Side-chain changes in a minibinder against L-threonylcarbamoyladenylate synthase

The target, L-threonylcarbamoyladenylate synthase from Mycoplasmatota, is represented by this sequence: MNEYDKLFITTTDTIVGIGGIVSNEVLDALYSIKNRPREKKIIILVSSIDQARTFKEWNERADELAKKVWPGAVTIIINNQGFRMPNQKGLLKLIDSIGPVYMTSANISGQKTISIDQANEVFPNIKNIYNFGKPSGKPSDIYNLDTNEIIKRN

The minibinder starts from this sequence: DEFENGGNGSISEEAQELIDEYVQEFEEKLREAMERNGGRFSRREMRRVLRRQYRDFKREVRRRREQGEFSDEEAEEAEKRAWRMMVTIALYQ

Structure prediction before any mutation:
Amino acid sequence: MNEYDKLFITTTDTIVGIGGIVSNEVLDALYSIKNRPREKKIIILVSSIDQARTFKEWNERADELAKKVWPGAVTIIINNQGFRMPNQKGLLKLIDSIGPVYMTSANISGQKTISIDQANEVFPNIKNIYNFGKPSGKPSDIYNLDTNEIIKRN
Amino acid sequence: DEFENGGNGSISEEAQELIDEYVQEFEEKLREAMERNGGRFSRREMRRVLRRQYRDFKREVRRRREQGEFSDEEAEEAEKRAWRMMVTIALYQ
Repeated sequence: MNEYDKLFITTTDTIVGIGGIVSNEVLDALYSIKNRPREKKIIILVSSIDQARTFKEWNERADELAKKVWPGAVTIIINNQGFRMPNQKGLLKLIDSIGPVYMTSANISGQKTISIDQANEVFPNIKNIYNFGKPSGKPSDIYNLDTNEIIKRN
Repeated sequence: DEFENGGNGSISEEAQELIDEYVQEFEEKLREAMERNGGRFSRREMRRVLRRQYRDFKREVRRRREQGEFSDEEAEEAEKRAWRMMVTIALYQ
């Protein structure tokens, strides 16, 4: 059993991502496999607002916004944690069955995102690969409730 | 909804457009800097890109303030908002 056995690669509605079920082990593995600096954040994907409500960081401000923008390409930051309900039915069903997941872009830090067909080549030690269809290729907008700022991304 | 308009205090559409322009450019520059480091992102490199972009933004805000396009209060708010947005990108990129 190696530390990457709990990770998977998947298409999302925005980009190809790498993630796993929310746990400290998965979080540590994601920072390790990507060589990602620890000060950088990793968001949580949920299949429903009810899943988001299980997190201590989540509150009524986030809940009100989520009802207006989710599912969709909008990341909500509240209490220093990013959350998103992706607009991709296959991924939503997966997350509904296994629980909330950490998710970040499927690339070695500083490199471009990959297509799902490149997943096995770029990350040969990740066994679970899911293809729910081609992502849009555009990152999500960011709604930061801690600072009351909206960052639109193209 | 106050959040949809950026939330904290009112600034002109022109000031918000300037912020968005520099923030978008920052995201591109940060991505380019990380690519040049071959996937090895250093805190120092991130800070250098951030500080340079923010300095350029402040210089443009000062130019517009001197031309009467921004009030002192609007310039101060624009600088604070741009900083917070660039930091958010640096943390979530």

The site combines strands and loops of the target. The binder's third helix lies against target N144, T147, E149 and I151, and its end reaches target K41, I43, I77 and G82. The first two helices each supply a salt bridge, and the binder's N-terminal loop rests near target Y143 and I150. All structures here are modelled, and every effect on binding is a prediction rather than a measurement. Each round alters the baseline, meaning the best design so far, and changed positions always belong to the binder.

Round 1. G6E, R43L and L91A are made together. G6, in the N-terminal loop, grazes target N148 and E149; R43, in helix 2, forms a salt bridge with target E39; and L91, in helix 3, shares a backbone hydrogen bond with target K41. Once these changes are made, the binder is predicted to bind far more loosely. It has no reliable placement on the target, and this round alone cannot apportion the loss.

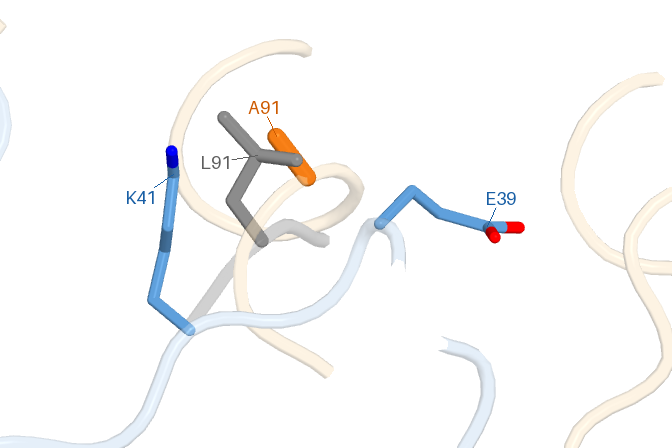
L91A is laid onto the earlier pose, with the old side chain gray, the new one orange, and target E39 and K41 blue. In every panel, a dashed line is a polar contact in that particular model; a bond that most other predictions lack is treated as absent in the text.

Round 2. L91Q puts a polar amide on the residue whose backbone pairs with target K41. With L91Q in place, predicted binding falls. The hydrogen bond survives, so the contacts leave the decline unexplained, although leucine's hydrophobic bulk may help seat the helix end.

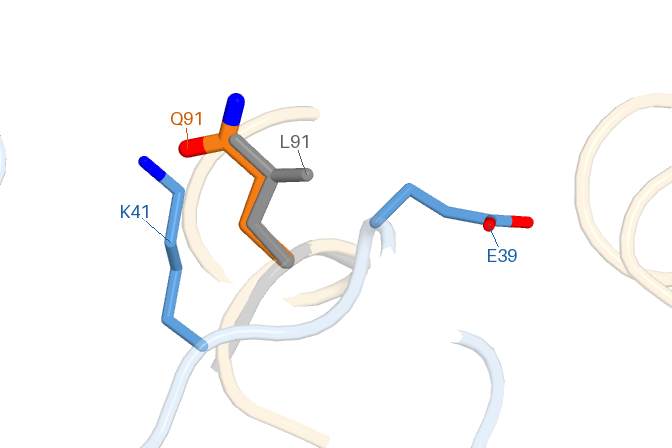
L91Q is shown beside target E39 and K41.

Round 3. E27Q, R43Q and R84F replace one charged residue in each helix, paired respectively with target R153, E39 and E149. R84 also lies against target T147. Set against the baseline, the variant's predicted binding is far inferior. No dependable bound arrangement emerges. Removing three salt bridges at once is a plausible cause, but no single change is isolated.

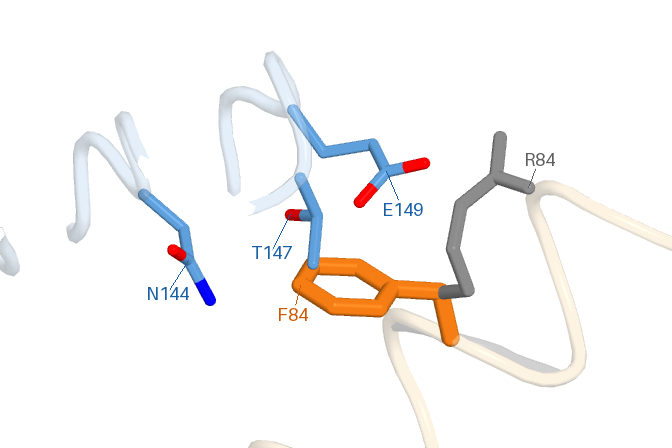
R84F is laid onto the earlier pose near target N144, T147 and E149.

Round 4. Consider L91A paired with E35R, a charge reversal in helix 1. E35 only brushes target G110 and K112, while L91 bonds to the backbone of target K41. The pair severely hurts predicted binding. The binder cannot be placed with confidence, and suspicion falls on L91A, the change shared with round 1.

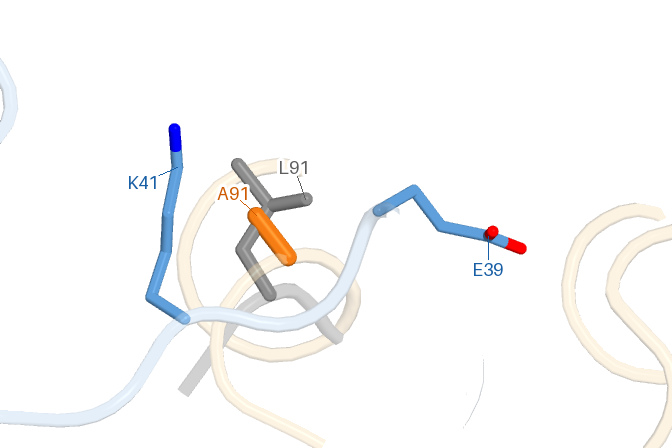
L91A is overlaid on the earlier pose beside target E39 and K41.

Round 5. L91A alone trims the backbone partner of target K41 to a methyl side chain. Once it is introduced, the binder is expected to hold the target far more loosely. The placement is again uncertain, so this change could account for rounds 1 and 4. Alanine can make the same backbone bond and suits helices, which suggests that the missing bulk matters.

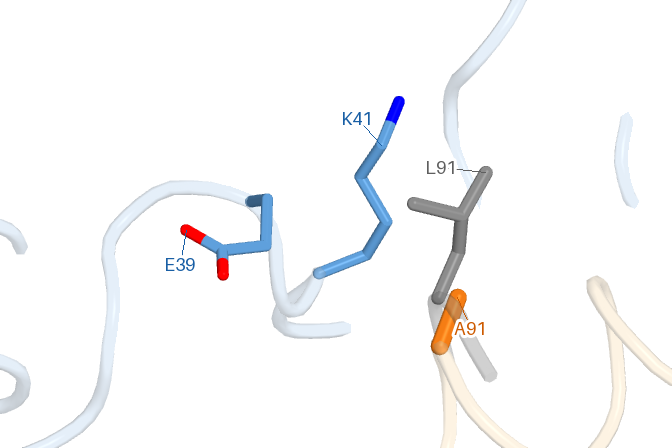
L91A is shown with target E39 and K41.

Round 6. R43T substitutes a short, neutral residue for the arginine paired with target E39. With R43T in place, predicted binding stays about level, and the change is not kept. T43 only skims target P37 and E39, so the salt bridge appears dispensable.

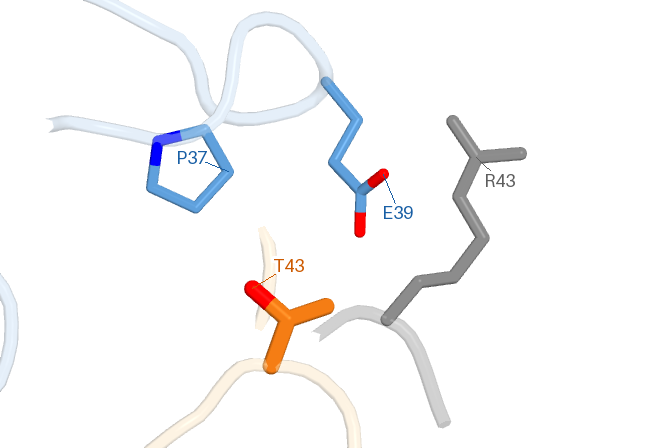
R43T is shown beside target P37 and E39.

Round 7. L91I moves the side-chain branch closer to the backbone that bonds with target K41. Compared with the baseline, modelled binding is inferior. I91 keeps the bond and packs against K41, while binder E35 and Q93 gain contacts with target K112 and R153, respectively. Binder Y92, however, leaves target I43 and moves its hydrogen bond from the backbone of target G82 to that of N80. The altered branching may unsettle this neighbouring tyrosine.

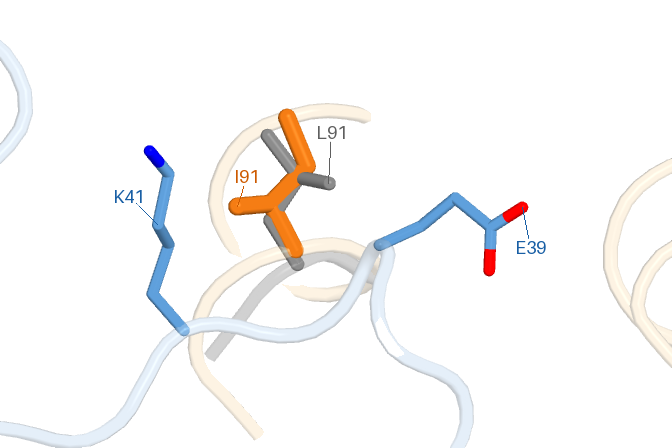
L91I is shown beside target E39 and K41.

Round 8. Consider S42E, Y92W and Q93M together. S42, in helix 2, has no lasting target contact. Y92, in helix 3, rests on target K41, I43, I77 and G82 and hydrogen-bonds to the G82 backbone, while the backbone of terminal Q93 bonds to target R36. The combination helps predicted binding and becomes the baseline. W92 gives up the hydrogen bond but extends its packing to target N80 and Q81. M93 lies against target R153 and bonds through its backbone to target K40, and E42 finds no steady partner. Broader packing probably explains the gain, though no change is tested alone.

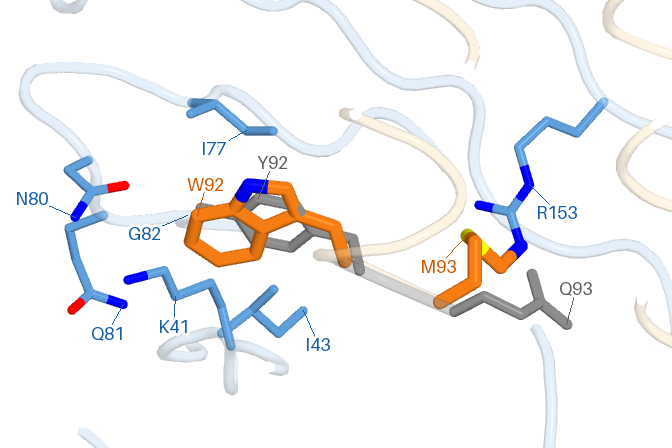
Y92W and Q93M are shown among target K41, I43, I77, N80, Q81, G82 and R153.

Round 9. F3L replaces a ring in the N-terminal loop that touches target Y143, L145, N148, E149 and I150. Once the change is made, the binder is predicted to bind much as before, and F3 stays. L3 rests on target L65 and Y143, and binder N5 picks up target E149. The loop seems flexible enough to compensate.

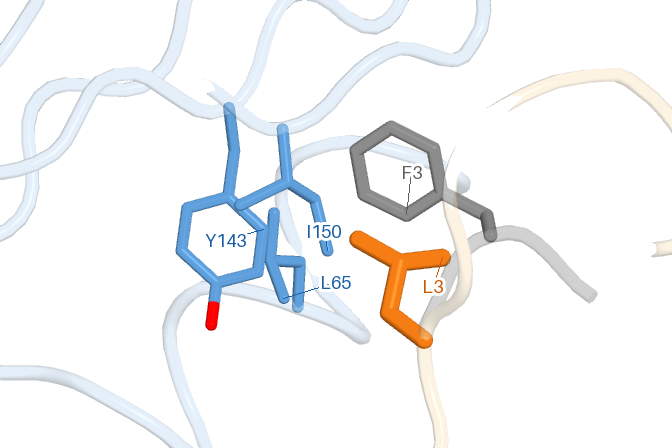
F3L is shown near target L65, Y143 and I150, with the old binder laid onto the new pose.

Round 10. R84Y and L91E both alter helix 3, where R84 touches target T147 and pairs with target E149, and L91 bonds to target K41. With both in place, predicted binding falls steeply. No trustworthy complex results. The lost salt bridge, the lost leucine or both could be responsible.

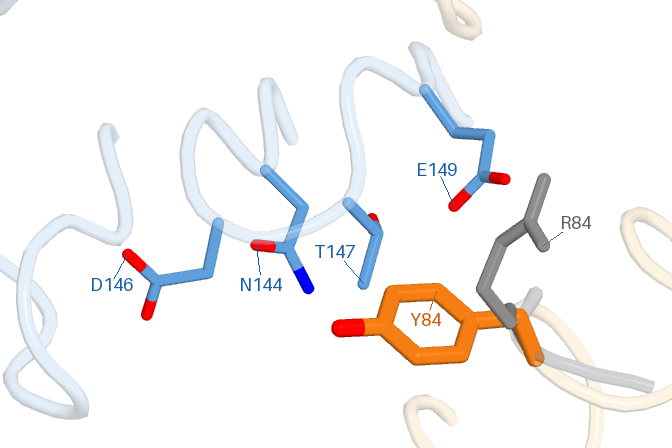
R84Y is laid onto the earlier pose near target N144, D146, T147 and E149.

Round 11. M34Q and I89L change a helix 1 residue resting on target G110 and a helix 3 residue resting on target I151. Against the baseline, predicted binding is superior, and both are carried forward. L89 still meets target I151, while Q34 lightly touches target K40, S109 and G110. The contacts offer no clear explanation. Leucine may suit the helix better, or glutamine the polar loops nearby.

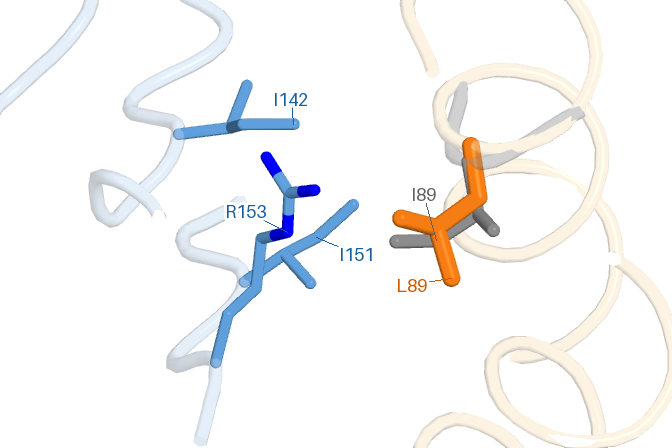
I89L is shown beside target I142, I151 and R153.

Round 12. Consider R43L on its own, where the arginine both packs against target E39 and pairs with its charge. The change helps predicted binding and joins the baseline. L43 settles on target P37 and E39, presumably covering the proline ring and glutamate methylenes better than the smaller threonine does. In round 1, any such benefit is probably masked by L91A.

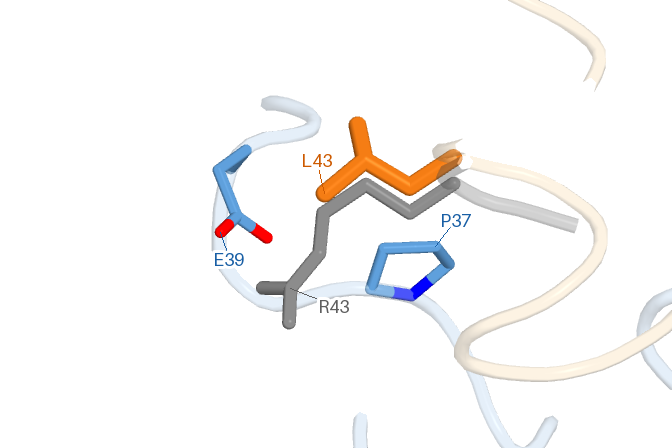
R43L is shown beside target P37 and E39.

Round 13. G7T and G38H add side chains to two loop glycines. G7 grazes target N148, and G38 grazes target N35, S109 and G110. Once both are introduced, the binder is expected to bind about as before, so neither is kept. T7 remains marginal and H38 leans on target S109, apparently for little net gain.

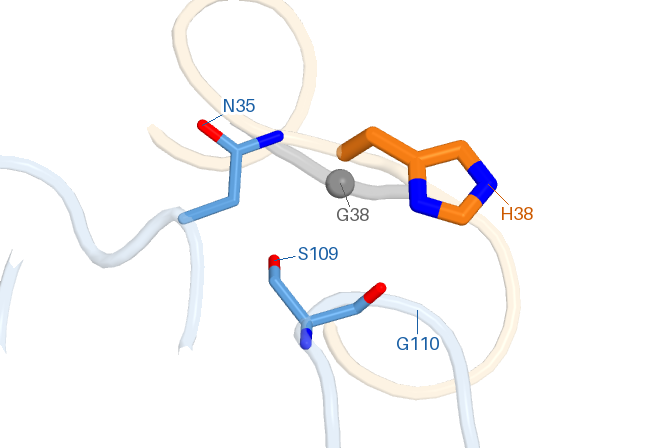
G38H is shown near target N35, S109 and G110.

Round 14. G7F enlarges the glycine that brushes target N148, and F41G removes a helix 2 ring with no stable target contact. With both in place, computed binding stays roughly level, and the baseline stands. F7 spreads over target Y143, L145, N148 and I150. Binder F3 trades target N148 for L65, and binder E4 engages target Y143 and I150. These contacts may add little, or a glycine within the helix may offset them.

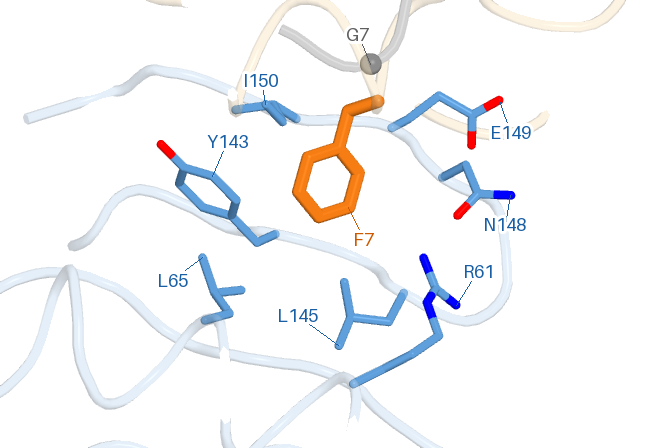
G7F is shown among target R61, L65, Y143, L145, N148, E149 and I150.

Round 15. G38L places a branched hydrophobic residue where glycine skims target N35, S109 and G110. Set against the baseline, its predicted binding is far inferior, and it is discarded. No reliable placement is found. Since histidine is tolerated alongside G7T, size alone is an unlikely cause, and leucine's shape or lack of polarity may fit these loops poorly.

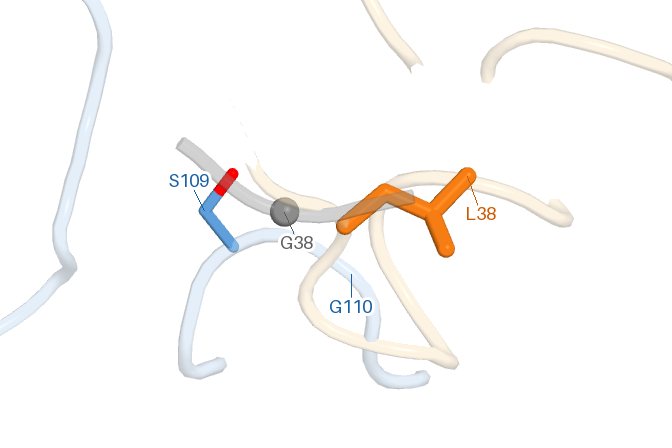
G38L is laid onto the earlier pose beside target S109 and G110.

The best design is that of round 12, carrying M34Q, S42E, R43L, I89L, Y92W and Q93M. Its interface is modelled with confidence, and it is predicted to bind far better than the starting design. Its sequence is: DEFENGGNGSISEEAQELIDEYVQEFEEKLREAQERNGGRFELREMRRVLRRQYRDFKREVRRRREQGEFSDEEAEEAEKRAWRMMVTLALWM

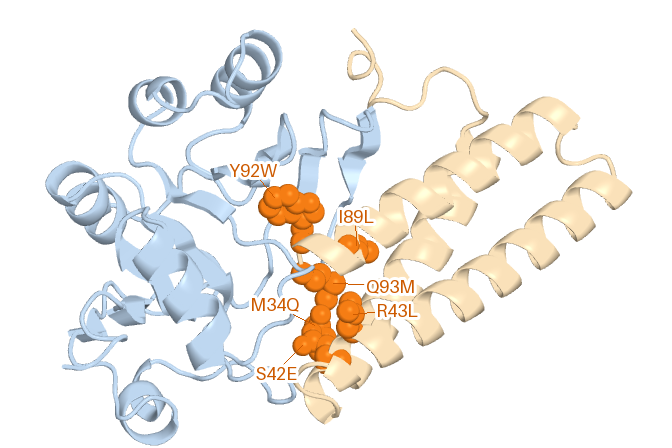
The final complex is shown with the target pale blue, the binder pale orange, and side chains that differ from the start as orange spheres.

The predictions favor an interface carried by binder helix 3. Leucine is the best residue tried at 91, beside a large aromatic at 92 that covers target K41, I43, I77 and N80 to G82. Binder M85, T88 and L89 offer nonpolar surface to target I151, and T88 also hydrogen-bonds to target N144. Binder R84 and E27 complement the charges of target E149 and R153, although neither is changed alone.

At the margins, the predictions favor leucine at binder position 43, against target P37. In the final model, binder E42 also pairs with target K40, Q34 makes a backbone bond to target G110, and the M93 backbone bonds to target R36 and K40, though their separate contributions are unknown. The binder's N-terminal loop tolerates some variation without evident gain. The predictions argue against replacing L91, especially with alanine, against leucine at 38, and against removing several salt bridges at once.